Designing a minibinder against a Sphingomonas STAS/SEC14 domain-containing protein

Target sequence: MSLSDHYTIAFDAPTRTLHIVTNGFWSLPVTTMFSADLLARGAALRLRHGSFCTLADLRQAAIQPTQVIDALAAMMPKALKLTSAPIAAVVGSSLAKLQTERYLSAPNCRTFLDYDAAVAWMRETFAG

Starting binder: ERERERERERERREILEIMREAMALLFYLIKLLSHQGDDDHHDDGDDVAEIIVEMFNAFLSFLW

Modelled complex:
Amino acid sequence: MSLSDHYTIAFDAPTRTLHIVTNGFWSLPVTTMFSADLLARGAALRLRHGSFCTLADLRQAAIQPTQVIDALAAMMPKALKLTSAPIAAVVGSSLAKLQTERYLSAPNCRTFLDYDAAVAWMRETFAG
Amino acid sequence: ERERERERERERREILEIMREAMALLFYLIKLLSHQGDDDHHDDGDDVAEIIVEMFNAFLSFLW
Repeated sequence: MSLSDHYTIAFDAPTRTLHIVTNGFWSLPVTTMFSADLLARGAALRLRHGSFCTLADLRQAAIQPTQVIDALAAMMPKALKLTSAPIAAVVGSSLAKLQTERYLSAPNCRTFLDYDAAVAWMRETFAG
Repeated sequence: ERERERERERERREILEIMREAMALLFYLIKLLSHQGDDDHHDDGDDVAEIIVEMFNAFLSFLW
């Protein structure tokens, strides 16, 4: 099973939105690859244009082990420097929300249980 | 003008630091995969190559 089967990262130029989808139970190799991929793509977007919002769909991800969360928390400050535009995360449970908020904590970040609420907040905030 | 130049220099430094972190993570990934003995290494190599291409594109954008 490929490491890249655990996530996708794609940029939608018409909406200036970075779409992230995550799946399943992650290992350190998956987490490391995601982190490198995200930082590289984010840097490229920053160089072309400074502003993009992010929709991270985490509803299909498992509750991750502590070592994965710690690795995400170590990388995320670098990723957060790439944009001040809205970052909306969507999770499948309240436990997942608490876990996500351990590594995705910044003024431009919000975590949602409802996908449509996340998109609405992201678009309303980015419009300004 | 000097303030705008300083801000551009700071931004370039931040981007370079982020690119260095991505490279460090790629080296760490290679180390992790070598310790696992996974028979699917060819697929993982394609994934690493894709990330390298993304970093190269970021670097070219930085230079242009």

Every structure and outcome here was computed by a model, and no binding was measured.

Design 1. The mutation I51L changed a residue in the binder's second helix that had packed against the target's Met33 and Asp37. Predicted binding became much tighter, and this became the best design so far. Leu51 lay against target Ala36 and Asp37, while binder Tyr28 reached target Thr32 and binder Met55 reached target Ala36. Leucine branches farther from the backbone than isoleucine, which probably let the helices settle together better.

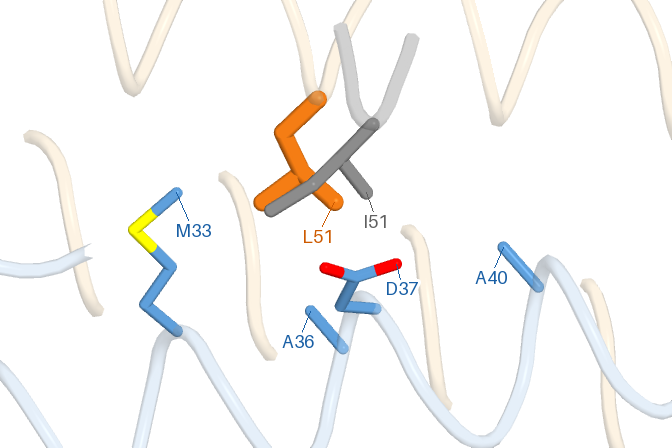
I51L near target Met33, Ala36, Asp37 and Ala40, with the old side chain gray, the new one orange and target residues blue. Dashes in these pictures mark polar contacts in a single prediction; the text goes by what most predictions agree on, which may be fewer bonds.

Design 2. L25I made the reverse swap in the binder's first helix, where Leu25 had rested on target Thr32, Ser35 and Ala36. The variant was predicted to bind much more weakly and was dropped. Ile25 kept only Ala36, and the binder shifted. A branch next to the backbone apparently fitted this surface poorly, even at equal side-chain size.

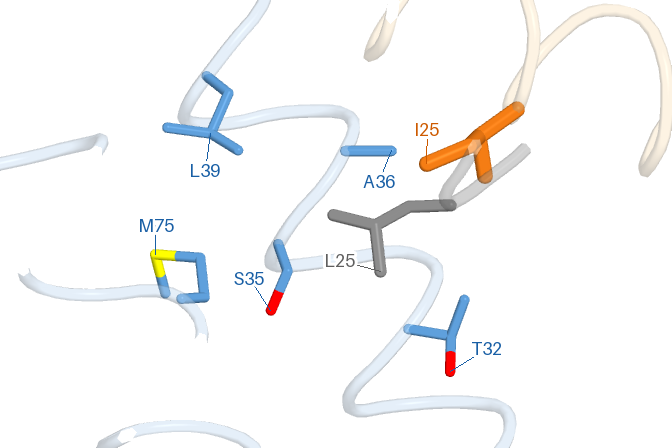
L25I beside target Thr32, Ser35, Ala36 and Leu39.

Design 3. E14W, L25F, Y28F and L51Y came together. Binder Glu14 had grazed target Lys81, Leu25 had covered Thr32, Ser35 and Ala36, Tyr28 had touched target Leu28 and Thr32, and Leu51 had met Ala36 and Asp37. The prediction was for far weaker binding. No reliable placement of the binder emerged. Rings at 25 and 51 may have crowded Ala36, though no mutation could be singled out.

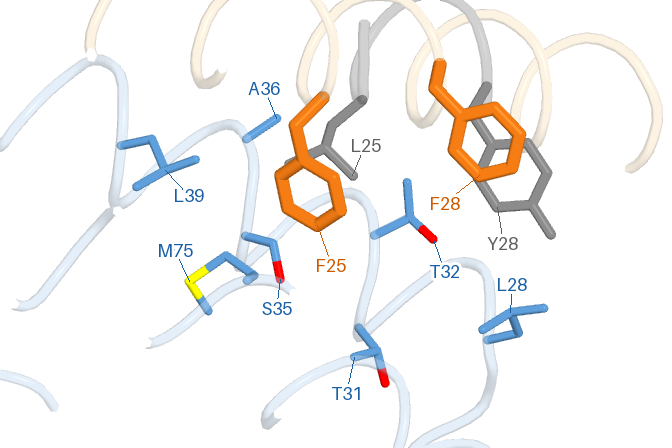
L25F and Y28F overlaid on the earlier pose, near target Leu28, Thr32, Ser35 and Ala36.

Design 4. Q36Y and F62E replaced binder Gln36, which had brushed target Pro29, and Phe62, which had packed on target Leu47. This pair was predicted to bind much more weakly. Tyr36 found no lasting partner, and Glu62 lay against target Leu47 and Arg48. A carboxylate was plausibly a poor cover for leucine, although the tyrosine may have contributed.

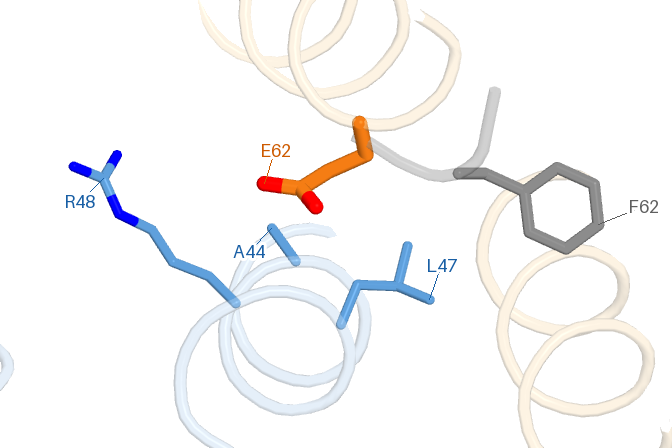
F62E near target Ala44, Leu47 and Arg48.

Design 5. The mutations were L32M, L51V, E54W and A58L. Binder Leu32 had touched target Leu28 and Pro29, Leu51 had met Ala36 and Asp37, and Ala58 had sat on Ala40. Binder Glu54 had formed a salt bridge with target Arg41, close to the like-charged Asp37. Modelled binding was much weaker. Met32 and Leu58 kept their partners, and Trp54 spread over target Met33, Ala36 and Asp37, hydrogen bonding to the last. Val51, however, only skimmed target Leu3. Losing both the leucine's packing and the salt bridge was a likely cause.

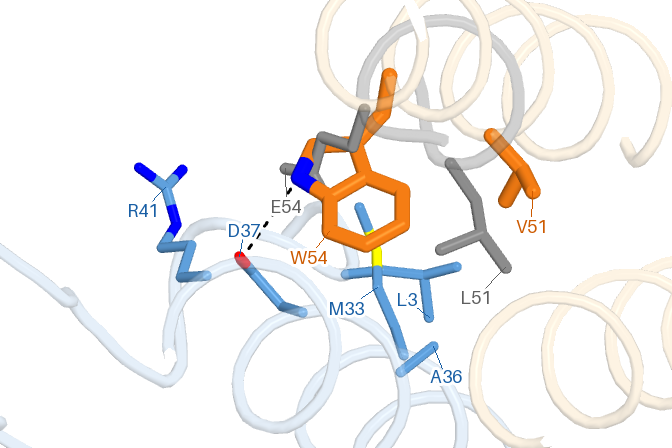
E54W and L51V, with the old binder overlaid on the new pose, near target Met33, Ala36, Asp37 and Arg41.

Design 6. A58V and F62L altered the end of the binder's second helix, where Ala58 had contacted target Ala40 and Phe62 had contacted Leu47. The design was predicted to bind more tightly, so both mutations were carried forward. Val58 met target Ala44, Leu62 kept Leu47, and binder Met19 gained target Ala40. Medium-sized aliphatic groups seemed to suit this nonpolar patch, but the two contributions could not be separated.

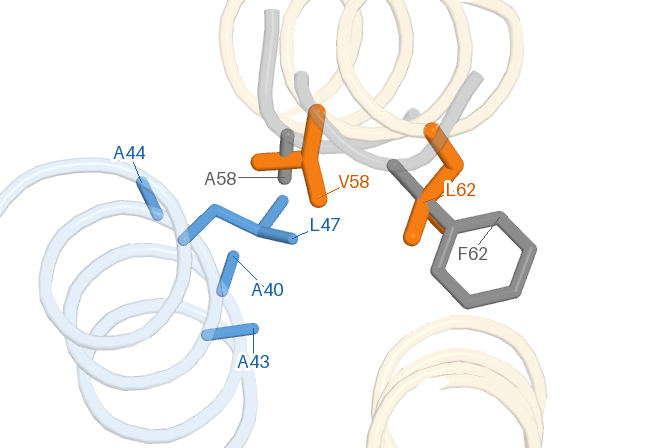
A58V and F62L near target Ala40, Ala43, Ala44 and Leu47.

Design 7. Y28G was paired with D47Q. Binder Tyr28 had leaned on target Thr32, while Asp47 had packed on target Met33 and hydrogen bonded to the backbone of Leu3 and Ser4 and to the Ser4 side chain. Much weaker binding was predicted than for design 6. Gly28 made no stable contact, whereas Gln47 still bonded to Ser4. Glycine was the likelier cause, since it removed packing and tends to destabilize helices.

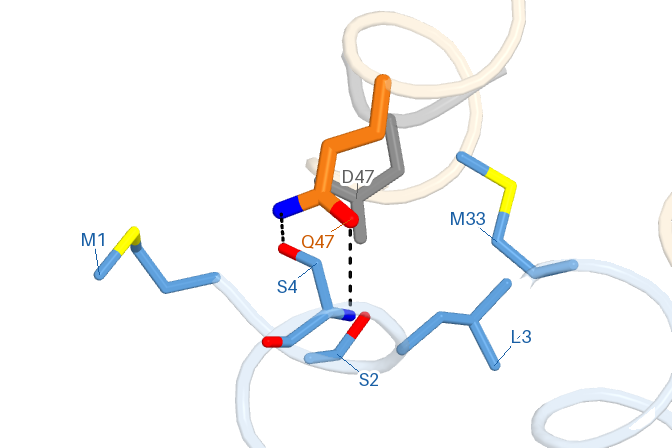
D47Q beside target Ser2, Leu3, Ser4 and Met33.

Design 8. A22I, L26S, L29M and D47R were combined. Binder Ala22 had touched target Leu39, Leu26 had grazed Ala36, Leu29 had covered Pro29, Thr32 and Met33, and Asp47 had bonded to Leu3 and Ser4. The result was predicted to bind far more weakly. The model could not place it with confidence, leaving the cause open. Added bulk at 22 or the long, positive arginine might have disrupted the fit.

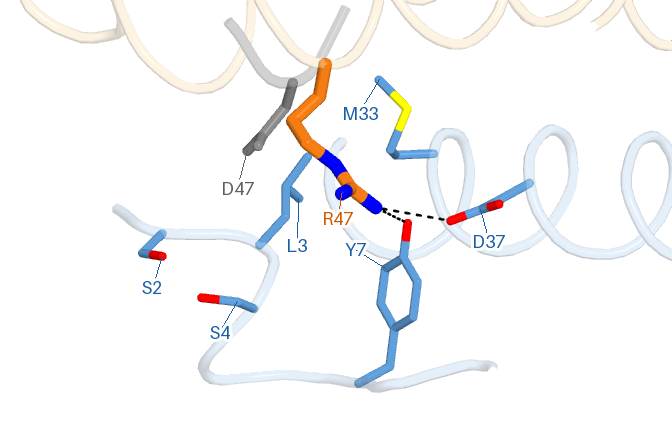
D47R near target Ser2, Leu3, Ser4 and Met33.

Design 9. This design carried L25M, L32K, D47Q and M55H. Binder Leu25 had lain on target Thr32, Ser35 and Ala36, and Leu32 on target Leu28 and Pro29. Binder Asp47 had bonded to target Leu3 and Ser4, and Met55 had touched Ala36. Predicted binding was tighter, making this the best design so far. Met25 kept the leucine's partners, Lys32 had no lasting contact, and Gln47 added a hydrogen bond to target Ser2. His55 hydrogen bonded to target Asp37 and packed on Ala40 and Arg41. The new polar contacts may have helped, but the gain belonged to the set. Gln47 was evidently acceptable here, supporting the suspicion of glycine in design 7.

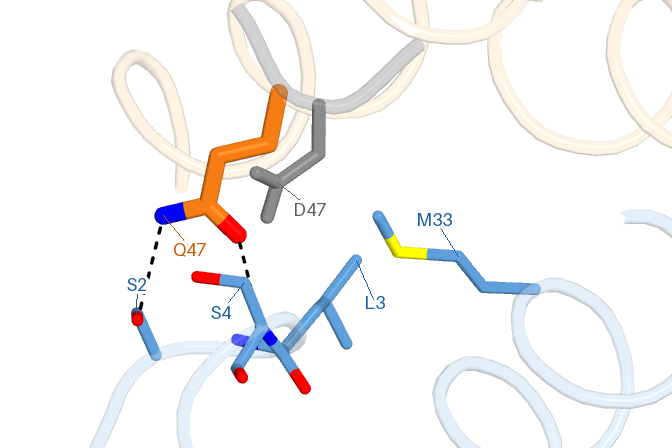
D47Q with target Ser2, Leu3, Ser4 and Met33.

Design 10. E11R and L51T replaced binder Glu11, which had formed a salt bridge with target Arg46, and Leu51, now resting on target Met33 and Asp37. The variant was predicted to bind more weakly. Arg11 put a positive charge beside Arg46, and Thr51 hardly reached the leucine's partners. Repulsion, lost packing or both could have explained the decline.

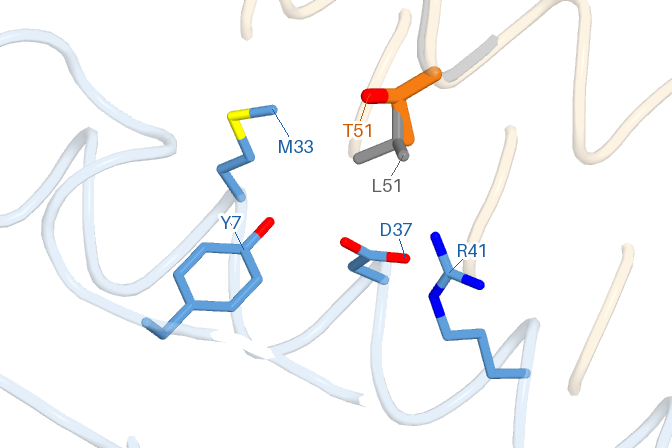
L51T near target Tyr7, Met33, Asp37 and Arg41.

Design 11. F27A came with D44I. Binder Phe27 had had no regular target partner, while Asp44 had packed on target Leu3 and hydrogen bonded to its backbone. The design was predicted to bind about as tightly, and design 9 stayed in place. Ala27 also remained out of contact. Ile44 touched target Val30, while binder Gln47 lost its bonds to Ser2 and Leu3. New nonpolar packing may have offset the lost hydrogen bonds.

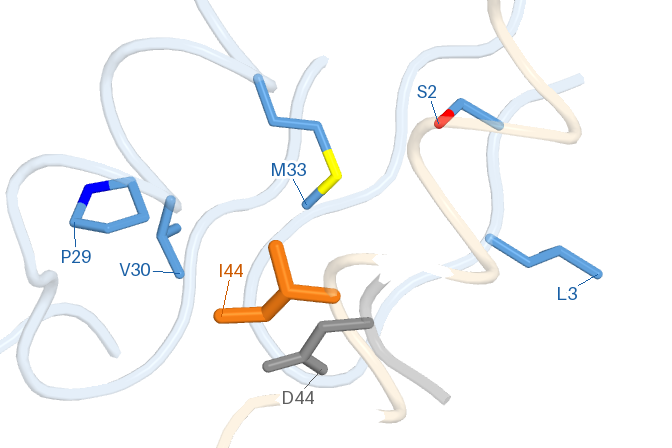
D44I near target Leu3, Pro29, Val30 and Met33.

Design 12. V48S changed a binder valine that had only lightly touched target Leu3 and Met33. This single mutation was predicted to weaken binding greatly. No dependable pose was found. Such slight contacts did not explain the loss; perhaps the valine helped hold the binder's helices together.

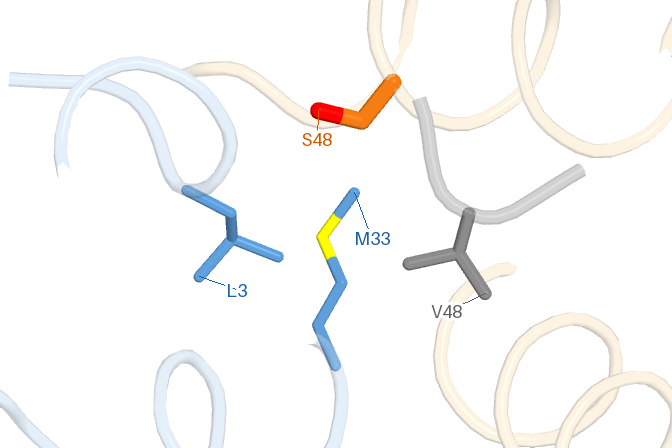
V48S overlaid on the earlier pose, near target Leu3 and Met33.

Design 13. D43K was combined with V48S. Binder Asp43 had made no consistent target contact, and Val48 had skimmed target Leu3 and Met33. Again the model predicted much weaker binding. The binder's placement was uncertain. Since V48S alone had done the same, the lysine provided no evident rescue.

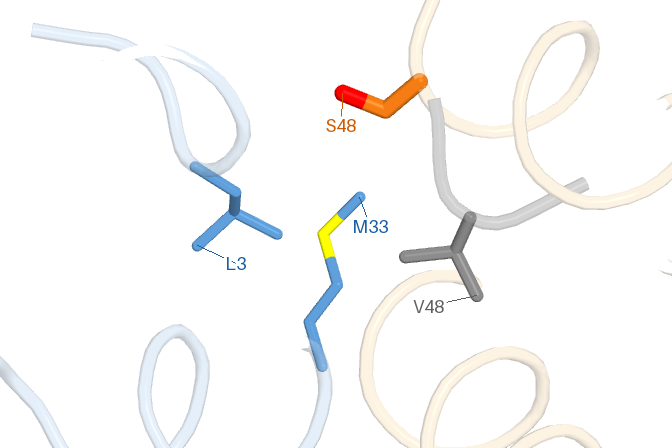
V48S from this design, laid onto the earlier pose beside target Leu3 and Met33.

Design 14. The mutations were R20M, D44I, F56S and V58T. Binder Arg20 and Phe56 had lacked stable target contacts, Asp44 had bonded to target Leu3, and Val58 now only brushed Ala44 and Arg48. Predicted binding was essentially unchanged, and the set was not kept. Met20 and Ser56 stayed uninvolved, Thr58 made the same light contacts, and Ile44 packed on target Val30 and Met33. These positions appeared tolerant, at least in combination.

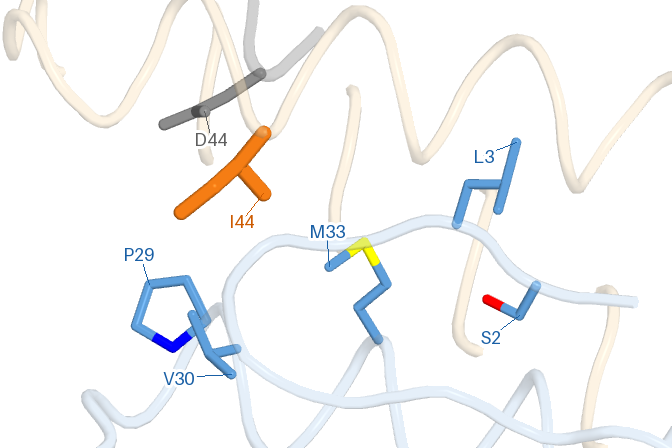
D44I beside target Leu3, Val30 and Met33.

Design 15. M19I and A22Y altered the binder's first helix. Met19 had packed on target Ala40 and Ala43, and Ala22 on Ala36, Leu39 and Ala40. The pair was predicted to bind far more weakly. The model gave no trustworthy arrangement. Tyrosine probably needed more room than the closely apposed helices allowed, although isoleucine's branching could also have mattered.

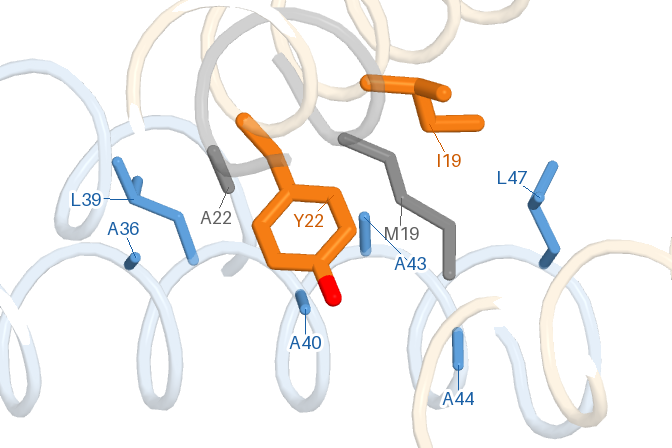
A22Y and M19I overlaid near target Ala36, Leu39, Ala40 and Ala43.

Design 16. D44I alone replaced the binder aspartate that had bonded to the backbone of target Leu3. It was predicted to bind neither more tightly nor more weakly to any clear degree. Ile44 grazed target Val30 and Met33, binder Val48 gained packing on Met33, and binder Gln47 lost bonds to Ser2 and Leu3. The trade of hydrogen bonds for packing seemed roughly even.

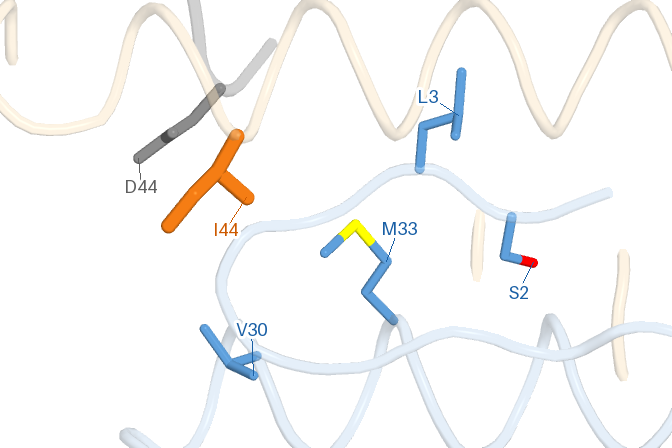
D44I with target Ser2, Leu3, Val30 and Met33.

Design 9 was the best overall, combining L25M, L32K, D47Q, I51L, M55H, A58V and F62L. It had a confidently modelled interface and was predicted to bind much more tightly than the start.

Final binder: ERERERERERERREILEIMREAMAMLFYLIKKLSHQGDDDHHDDGDQVAELIVEHFNVFLSLLW

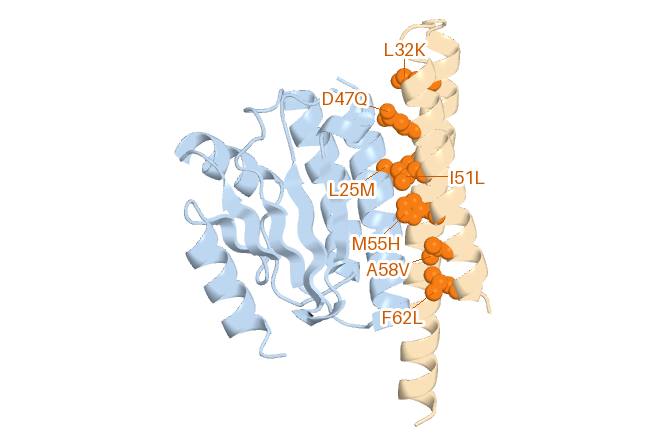
The final complex, with the target pale blue, the binder pale orange and side chains changed from the start as orange spheres.

The predictions favored nonpolar packing along the target's helical surface from Pro29 to Leu47, supplied by binder Ile15, Ile18, Met19, Ala22, Met25, Leu29, Leu51 and Leu62. They favored leucine at binder position 51, leucine or methionine at 25, and keeping Val48. Evidence from combined mutations also pointed to a small residue at 22 and a hydrophobic one at 62.

Among polar contacts, the favored design paired binder Glu11, Glu21 and Glu54 with target Arg46, Lys78 and Arg41, respectively. Binder His55 bonded to target Asp37, and Gln47 to the target's N-terminal residues, while position 44 accepted aspartate or isoleucine.

The clearest things to avoid were isoleucine at binder positions 25 and 51 and serine at 48. Less certainly, the predictions disfavored rings at 22, 25 or 51, short branched residues at 51, glycine at 28 and a positive charge facing target Arg46.